Side-chain changes in a minibinder against a putative 4-hydroxybenzoyl CoA thioesterase

The target was a putative 4-hydroxybenzoyl CoA thioesterase from Burkholderiaceae. Its site comprised an exposed strand edge, a neighbouring helix bearing aromatic residues, and the surrounding loops.

Target sequence: MKAPHEFESKKLIRFQHCDPAGIVFYPQYFVLFHELIEDWFNDGLDVNYADLIAVQRLGVPTVRIECDFVAPSTIGDTLQLRLAVRKIGTSSIALTLTAFSNNELRVRIEQVVVLFSLGRRVPVKISEDLRRQIERFRVPEQERCPHNDQKLRT

Starting binder, 65 residues: GEPIYRLKLDFPLKDMTPEELYEKLKKAFEEVIKALGQTLRSKAFYLQIIRLLKFGFFSFFSSFN

In silico complex, binder last:
């Protein structure tokens, strides 16, 4: 079910993620997907996320989110959280993030983040080495949606 | 399939505080609650989400203010 270019991690939905009805409270998805992005840097890109922020003083702030809430997730669900790169610009990365359980799509996010100097407070160019690592997770050309590619303008 | 609800948020690169972003986005957050039939959460919780998504690191704003 996971495509070869996708980065994946699994997350058990616990009491703390849920509203009183046992349904994931929707902003928790943004926390879960942020954790997926950090894991992607650490394990997928082999870039220490803490050092990126603390030593290099670089961040990856979000500039756009389009989030489709497709079906509820409940306490005890194990979510397969997946990340793919739709497009990489000079300083920006367009991501497709998805949450699945039992092969059912629960949430889909199209998110654009920007590599950003925390000290200078401006976007910075993605280095060739980092770009090469990011490209390993890019959707194949035939799978790219033209509407989603519009979001990669910096 | 078609989503129950589609949320669209833009976070400008210009320098805005988490409170300013919250005020800009709060109606959208409230519409999601209504669409999903959930209970409204506190402003403080939404500020934490905004800090996570936009700033990635709490000290970024502490360093400037």
């Amino acid at each position: 079910m996971k495509a070869p270019h996708e980065f994946e991690s699994k997350k058990l939905i616990r009491f703390q993620h849920c509203d009183p009805a046992g349904i994931v409270f929707y902003p928790q998805y943004f926390v879960l997907f942020h954790e997926l992005i950090e894991d992607w840097f650490n394990d997928g890109l082999d870039v220490n996320y803490a050092d990126l922020i603390a030593v290099q003083r670089l961040g990856v702030p979000t500039v756009r989110i389009e989030c489709d809430f497709v079906a509820p997730s409940t306490i005890g669900d194990t979510l397969q959280l997946r990340l793919a790169v739709r497009k990489i610009g000079t300083s920006s990365i367009a991501l497709t993030l998805t949450a699945f359980s039992n092969n059912e799509l629960r949430v889909r996010i199209e998110q654009v983040v920007v590599l950003f100097s925390l000290g200078r407070r401006v976007p910075v160019k993605i280095s060739e080495d980092l770009r090469r690592q990011i490209e390993r997770f890019r959707v194949p050309e035939q799978e790219r949606c033209p509407h989603n590619d519009q979001k990669l303008r910096t | 399939g078609e989503p129950i609800y589609r949320l669209k948020l833009d976070f400008p690169l210009k320098d805005m505080t988490p409170e300013e972003l919250y005020e800009k986005l709060k109606k959208a957050f409230e519409e999601v609650i209504k669409a999903l039939g959930q209970t409204l959460r506190s402003k403080a919780f939404y500020l934490q989400i905004i800090r996570l998504l936009k700033f990635g690191f709490f000290s970024f704003f502490s360093s400037f203010n």

In the starting model, binder residues 4 to 11 formed a strand that paired with the target's backbone from V63 to F69, while two binder helices covered the surface around target F25, Y26, P27 and F30. All structures and binding outcomes here are computational estimates, and none has been measured. Each design was made from, and compared with, the best so far, called the reference.

The first design combined L36W, I49R and K54M, and predicted affinity was far lower. Binder L36 had rested against target Y26 and F69, and I49 against target P27 and F30, whereas K54 made little contact. The variant could not be placed reliably. Extra bulk or charge in those hydrophobic patches may have been responsible.

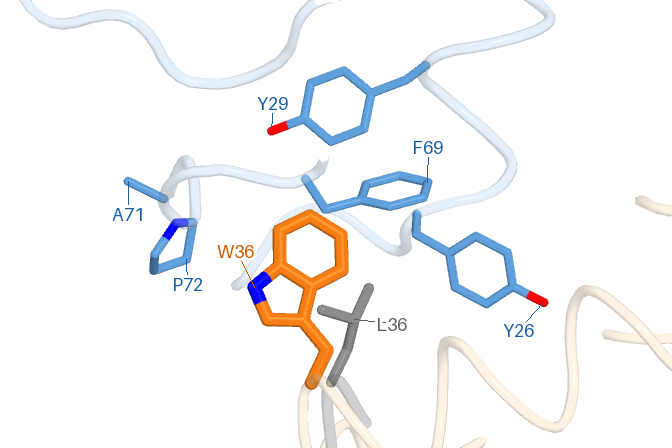
L36W is shown near target Y26 and F69, with the old side chain gray, the new one orange and target residues blue. In every panel, a dashed line is a polar contact in that particular model; the text goes by what most predictions agree on, which may be fewer bonds.

With K14E, V32T and F57L, predicted affinity increased. Binder position 14 had no steady contact either way, and threonine kept valine's packing against target Y26 and F69. L57 reached target P61, where phenylalanine had found no stable partner. That contact was a plausible source of the gain, though it was not isolated. All three changes entered the reference.

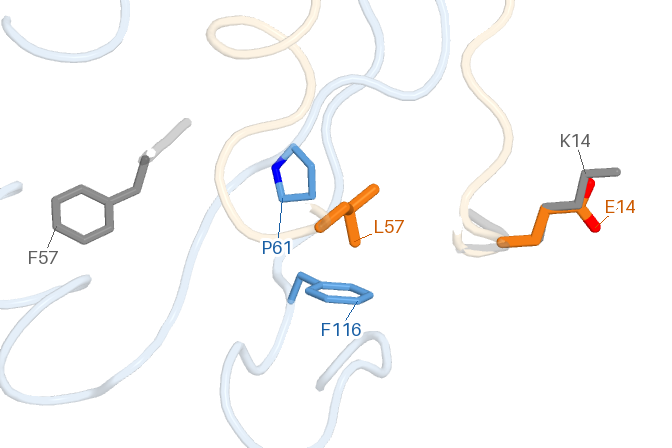
F57L and K14E are shown with target P61 and F116, the old binder laid onto the new pose.

Y5I with L53V gave a far poorer predicted binder. Both positions kept their backbone hydrogen bonds, to target F69 and T62 respectively, and still packed against the target, although binder Y46 lost a hydrogen bond to target Y26. These modest differences did not explain so large a drop.

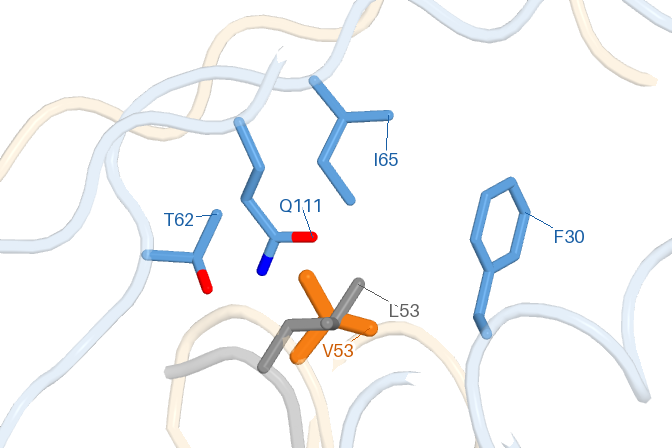
L53V is shown among target F30, T62, I65 and Q111.

The pair K8L and F29Y was disfavored by the calculation. Leucine lay against target E66 as lysine had, and binder residue 29 kept its backbone hydrogen bond to target Y26. The bond from binder Y46 to that tyrosine again disappeared. Removing a positive charge beside a glutamate, or adding a hydroxyl to the first helix, could each have carried a cost.

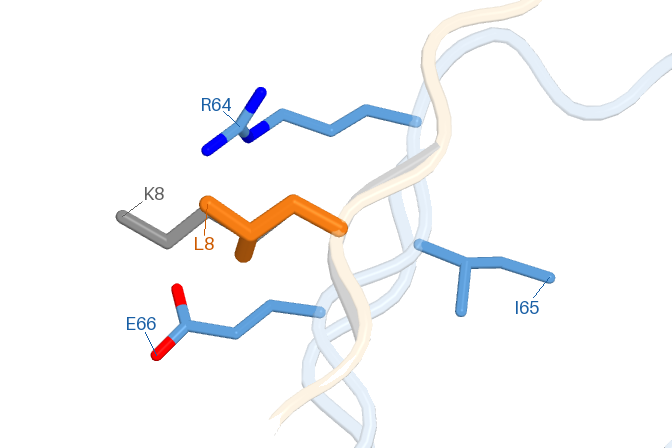
K8L is shown beside target R64, I65 and E66.

Next came L9D, K54N and L57F, and predicted affinity decreased sharply, leaving no dependable model of the complex. Binder L9 had touched target F30 and paired with the backbone of target I65, so aspartate probably put a charge in a greasy environment. The design also altered the marginal K54 and removed the leucine that met target P61.

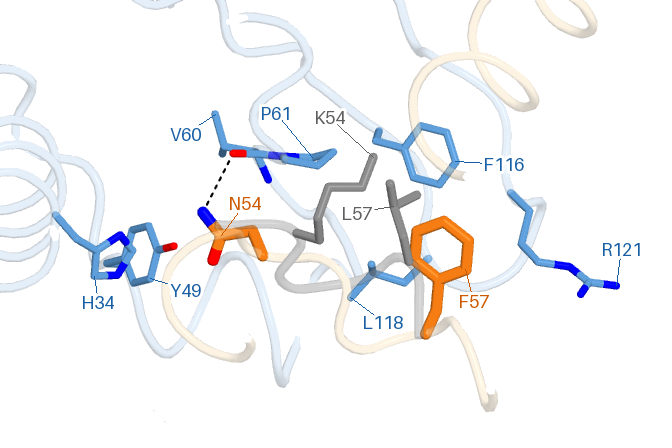
L57F and K54N are shown with target H34, P61, F116 and L118.

I33A and K54Y left predicted affinity about the same and were not kept. Alanine gave up isoleucine's packing on target F25 and Y26, while tyrosine, like lysine, only grazed target P61 and T62. Binder L13 gained contacts with target P61 and V114. A large side chain at position 33 appeared dispensable.

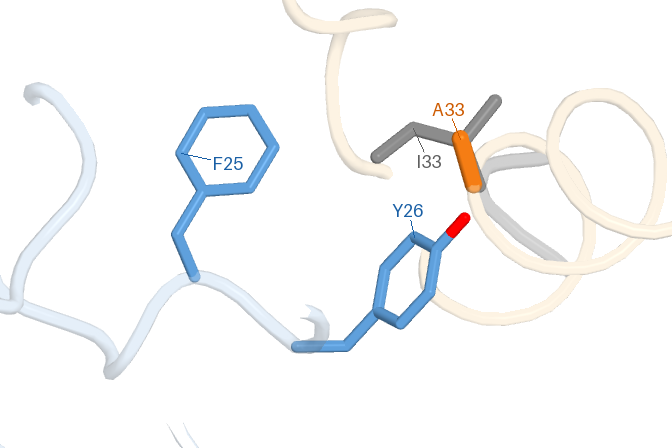
I33A is shown next to target F25 and Y26.

I33S together with T39P made a better predicted binder. Serine also surrendered the isoleucine's packing, but proline, in the loop between the helices, settled against target F25, which threonine had only brushed. Proline can stack on an aromatic ring and stiffen a loop, which may have outweighed a lost salt bridge from binder R6 to target E66 and the approach of binder K8 to the like-charged target R64. Neither change was tested alone, and both were carried into the new reference.

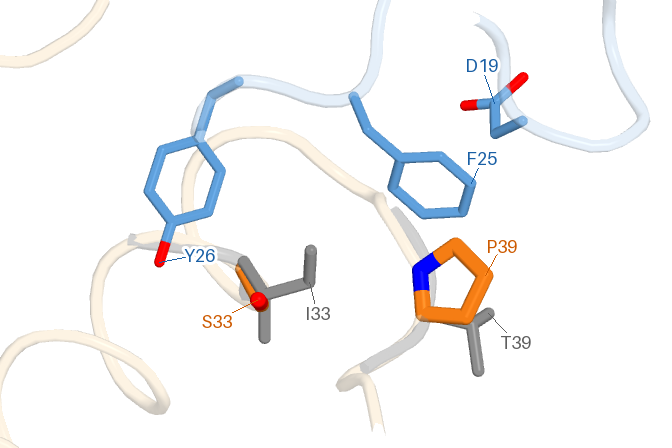
I33S and T39P are shown with target D19, F25 and Y26.

The calculation strongly disfavored F11A, R41F and Y46E. Alanine preserved the backbone bond to target V63 but lost the ring's packing across target T62, V63 and I65. Binder F41 spread over target F25, Y26 and P27, E46 made no lasting contact, and D15 lost its salt bridge to target R121. The missing ring at position 11 was a likely contributor.

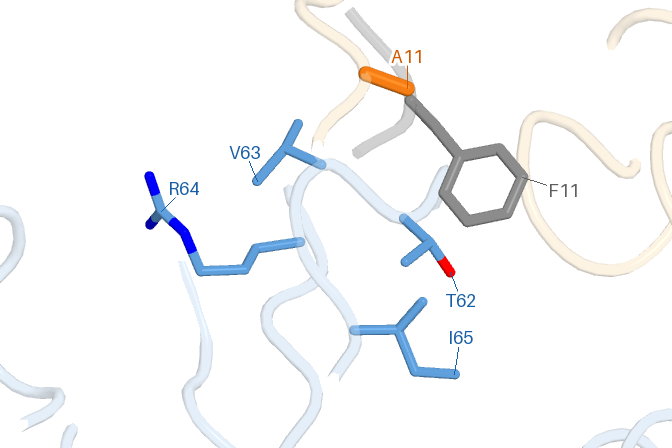
F11A is shown against target T62, V63, R64 and I65.

Predicted affinity was also much lower with R6A and L9K. Alanine removed the salt bridge to target D68, and lysine kept the backbone pairing with target I65 but no longer packed on target F30. Binder L7 and L53 lost hydrophobic contacts too, suggesting that backbone pairing needed support from the side chains around it.

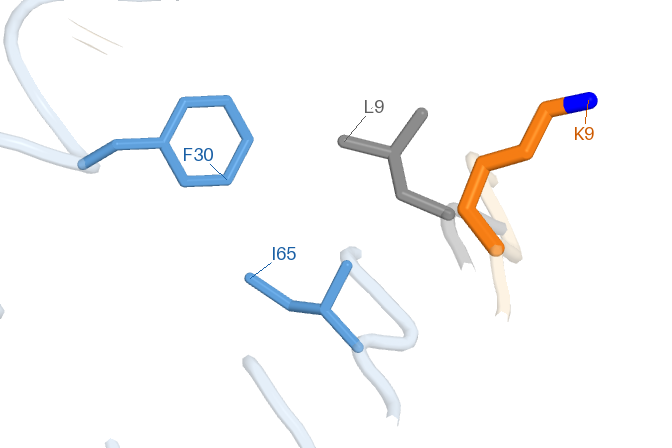
L9K is shown with target F30 and I65.

Y5T, L9D and L36E produced a far poorer predicted binder, whose position on the target was uncertain. The original residues had all met target aromatics: Y5 lay on F69, L9 on F30, and L36 on Y26 and F69. Burying carboxylates there would be costly, consistent with the earlier designs that had a charge at binder position 9.

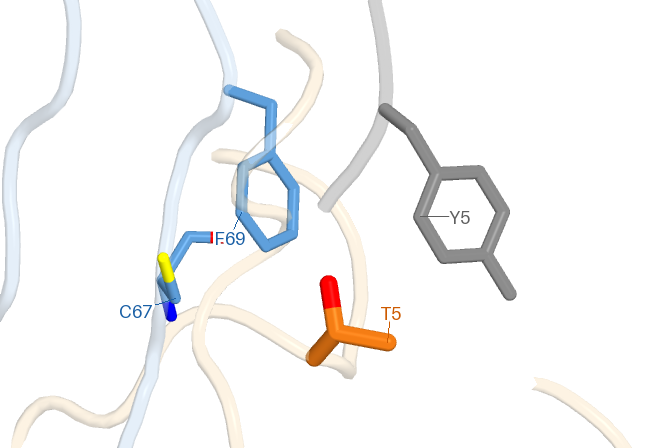
Y5T is shown near target C67 and F69, the variant laid onto the earlier design's pose.

E2I and I4R made no appreciable difference to predicted affinity. Binder position 2 stayed at the fringe of target V70, and arginine reproduced isoleucine's backbone bond to target F69 and contact with V70. Position 4 seemed to rely mainly on its backbone. The reference stayed as it was.

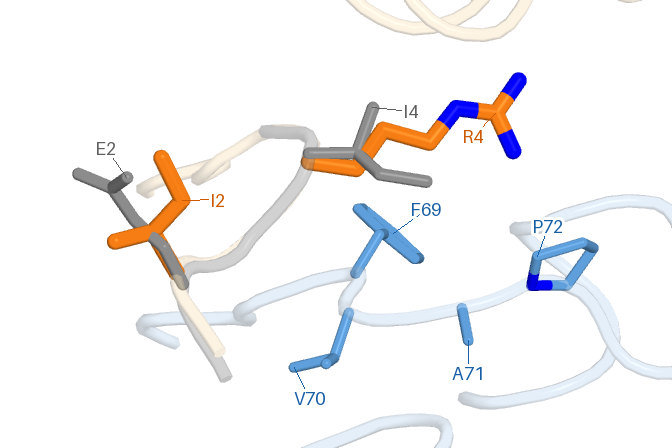
I4R and E2I are shown beside target F69, V70, A71 and P72.

With Y5L, S33W and L57Y, predicted affinity decreased greatly. Leucine retained the contacts with target F69, and tryptophan hardly reached target Y26. Binder L57 had no steady partner in this reference, whereas tyrosine hydrogen-bonded to target Y49 and lay against target I53, G59, V60, P61 and L118. Binder L53 did lose target F30, but the contacts offered no clear explanation, and touching more surface was evidently no guarantee.

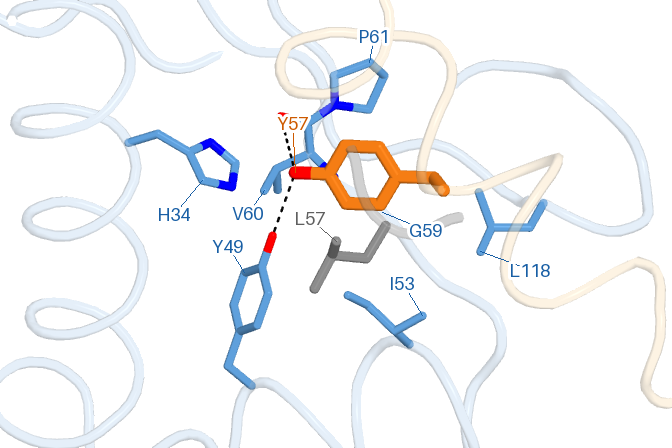
L57Y is shown among target Y49, I53, P61 and L118, the old binder laid onto the new pose.

The calculation put I4L, Y5H and R41P roughly level with the reference, which was retained. Both strand positions kept their contacts with target F69 or V70, and proline added target P27 to the existing contact with F25. Binder L13 and F29 gained packing while L7 lost some. Histidine may have stood in for tyrosine because it also presents a flat ring.

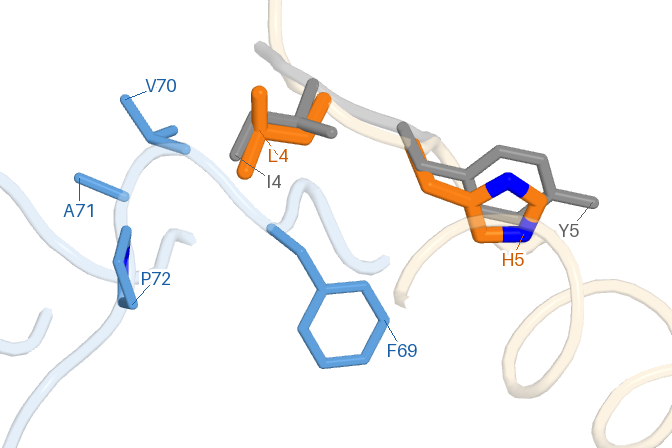
I4L and Y5H are shown with target F69, V70, A71 and P72.

A design carrying D10E, F45V and Q48K was neither favored nor disfavored. Glutamate touched target R64 without keeping aspartate's salt bridge, valine met target F25 where phenylalanine had met P27, and binder position 48 still lacked a stable contact. The salt bridge appeared inessential, and none of the changes was adopted.

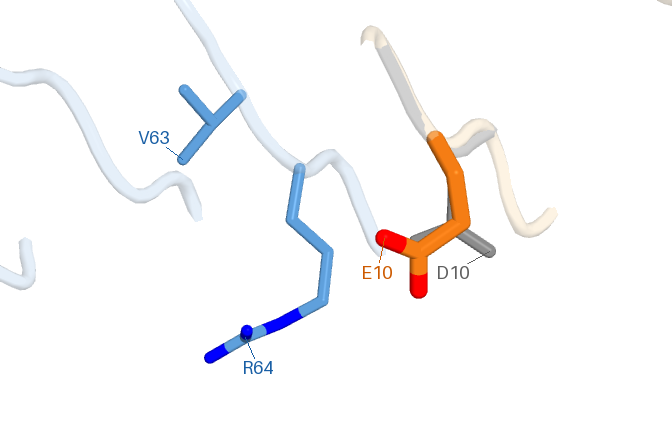
D10E is shown beside target V63 and R64.

D10E and F45V without Q48K likewise left predicted affinity essentially unchanged. Valine again shifted to target F25, and glutamate only skimmed target V63 and R64. Comparison with the preceding design suggested that Q48K had mattered little.

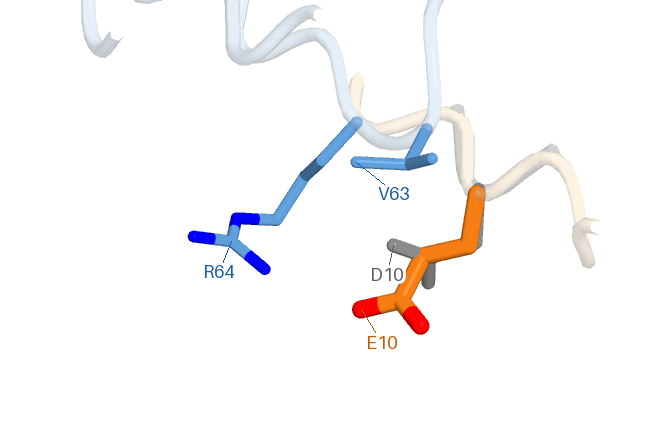
Target V63 and R64 are shown with the D10E change.

F11V, T32W and L53T were heavily disfavored by the calculation. Valine held on to target V63 but lost T62 and I65, and tryptophan contacted target F30 in place of Y26 and F69. Threonine at binder position 53 lost both the hydrogen bonding to target T62 and the packing on I65. Altering these sizes together probably shifted how the helices sat.

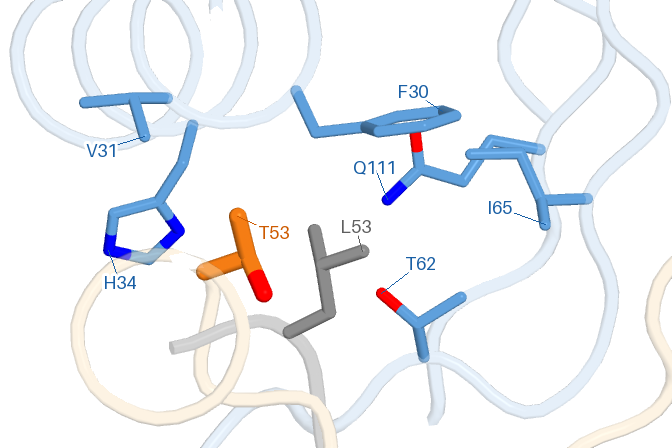
L53T is shown among target F30, V31, H34, T62 and I65.

P3Y with K8L gave a comparable predicted binder and was not taken forward. Tyrosine added target V70 to proline's contact with D68. Leucine stayed on target E66 and removed the like-charge pairing with target R64, while binder R6 regained its salt bridge to E66. This tolerance of K8L hinted that F29Y had caused the earlier decrease, although the backgrounds differed.

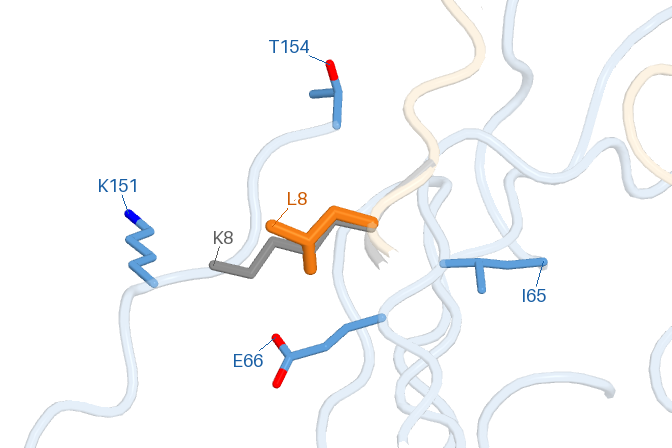
K8L is shown with target I65, E66, K151 and T154.

For F11P, F29A and F45N, predicted affinity was far lower, and no reliable bound arrangement emerged. Binder F11 had packed on and paired with the target strand, F29 had bonded through its backbone to target Y26, and F45 had covered target P27. Proline lacks the amide hydrogen used in strand pairing, and removing three aromatic rings may also have weakened the binder's fold.

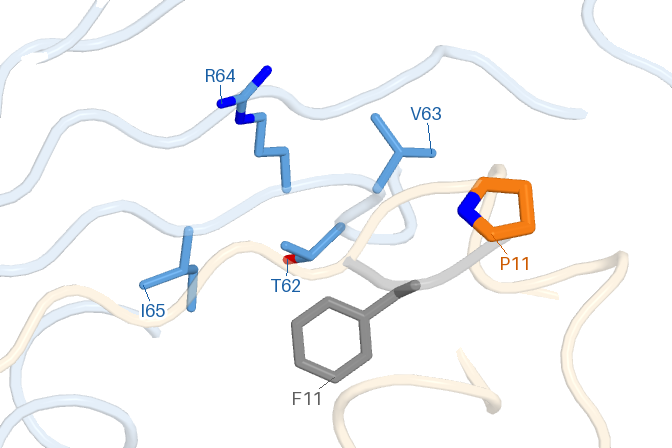
F11P is shown near target T62, V63 and I65, the variant laid onto the earlier design's pose.

The best design overall was the seventh, carrying K14E, V32T, I33S, T39P and F57L. Its predicted affinity was far higher than that of the start, and its interface was modelled with confidence.

Final sequence: GEPIYRLKLDFPLEDMTPEELYEKLKKAFEETSKALGQPLRSKAFYLQIIRLLKFGLFSFFSSFN

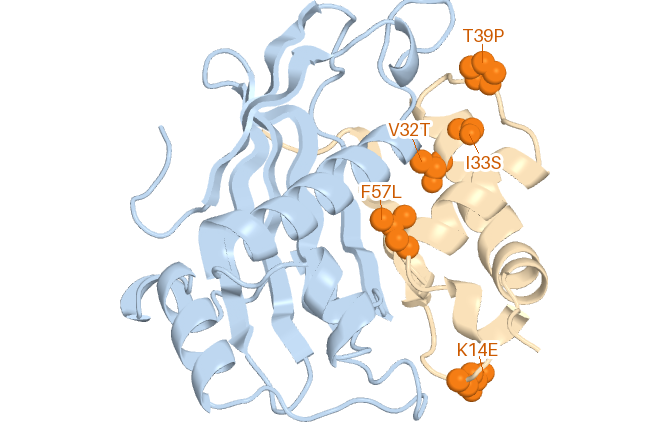
The whole final complex is shown with the target pale blue, the binder pale orange and side chains that differ from the start as orange spheres.

For this target, the predictions favored a binder strand paired along target V63 to F69 and backed by hydrophobic side chains: leucines at binder positions 7 and 9 against target F30, phenylalanine at 11 across target T62, V63 and I65, and probably a ring at 5 on target F69. On the helices, the favored design kept L36 against target Y26 and F69, I49 against target P27 and F30, and L53 against target F30 and I65. It also had small residues at 32 and 33, proline at 39 on target F25, and leucine at 57. Polar support came from binder R6, D15 and Q38, facing target D68, R121 and D19, although D15 and Q38, like L7, were never varied.

Binder positions 2 to 4, 10 and 48 appeared tolerant. Because changes came in groups, these preferences remain inferences, but the calculation disfavored designs that put charge at 9, 36 or 49, shortened the side chain at 11 or 53, removed the ring at 5, or introduced tryptophan at 32, 33 or 36.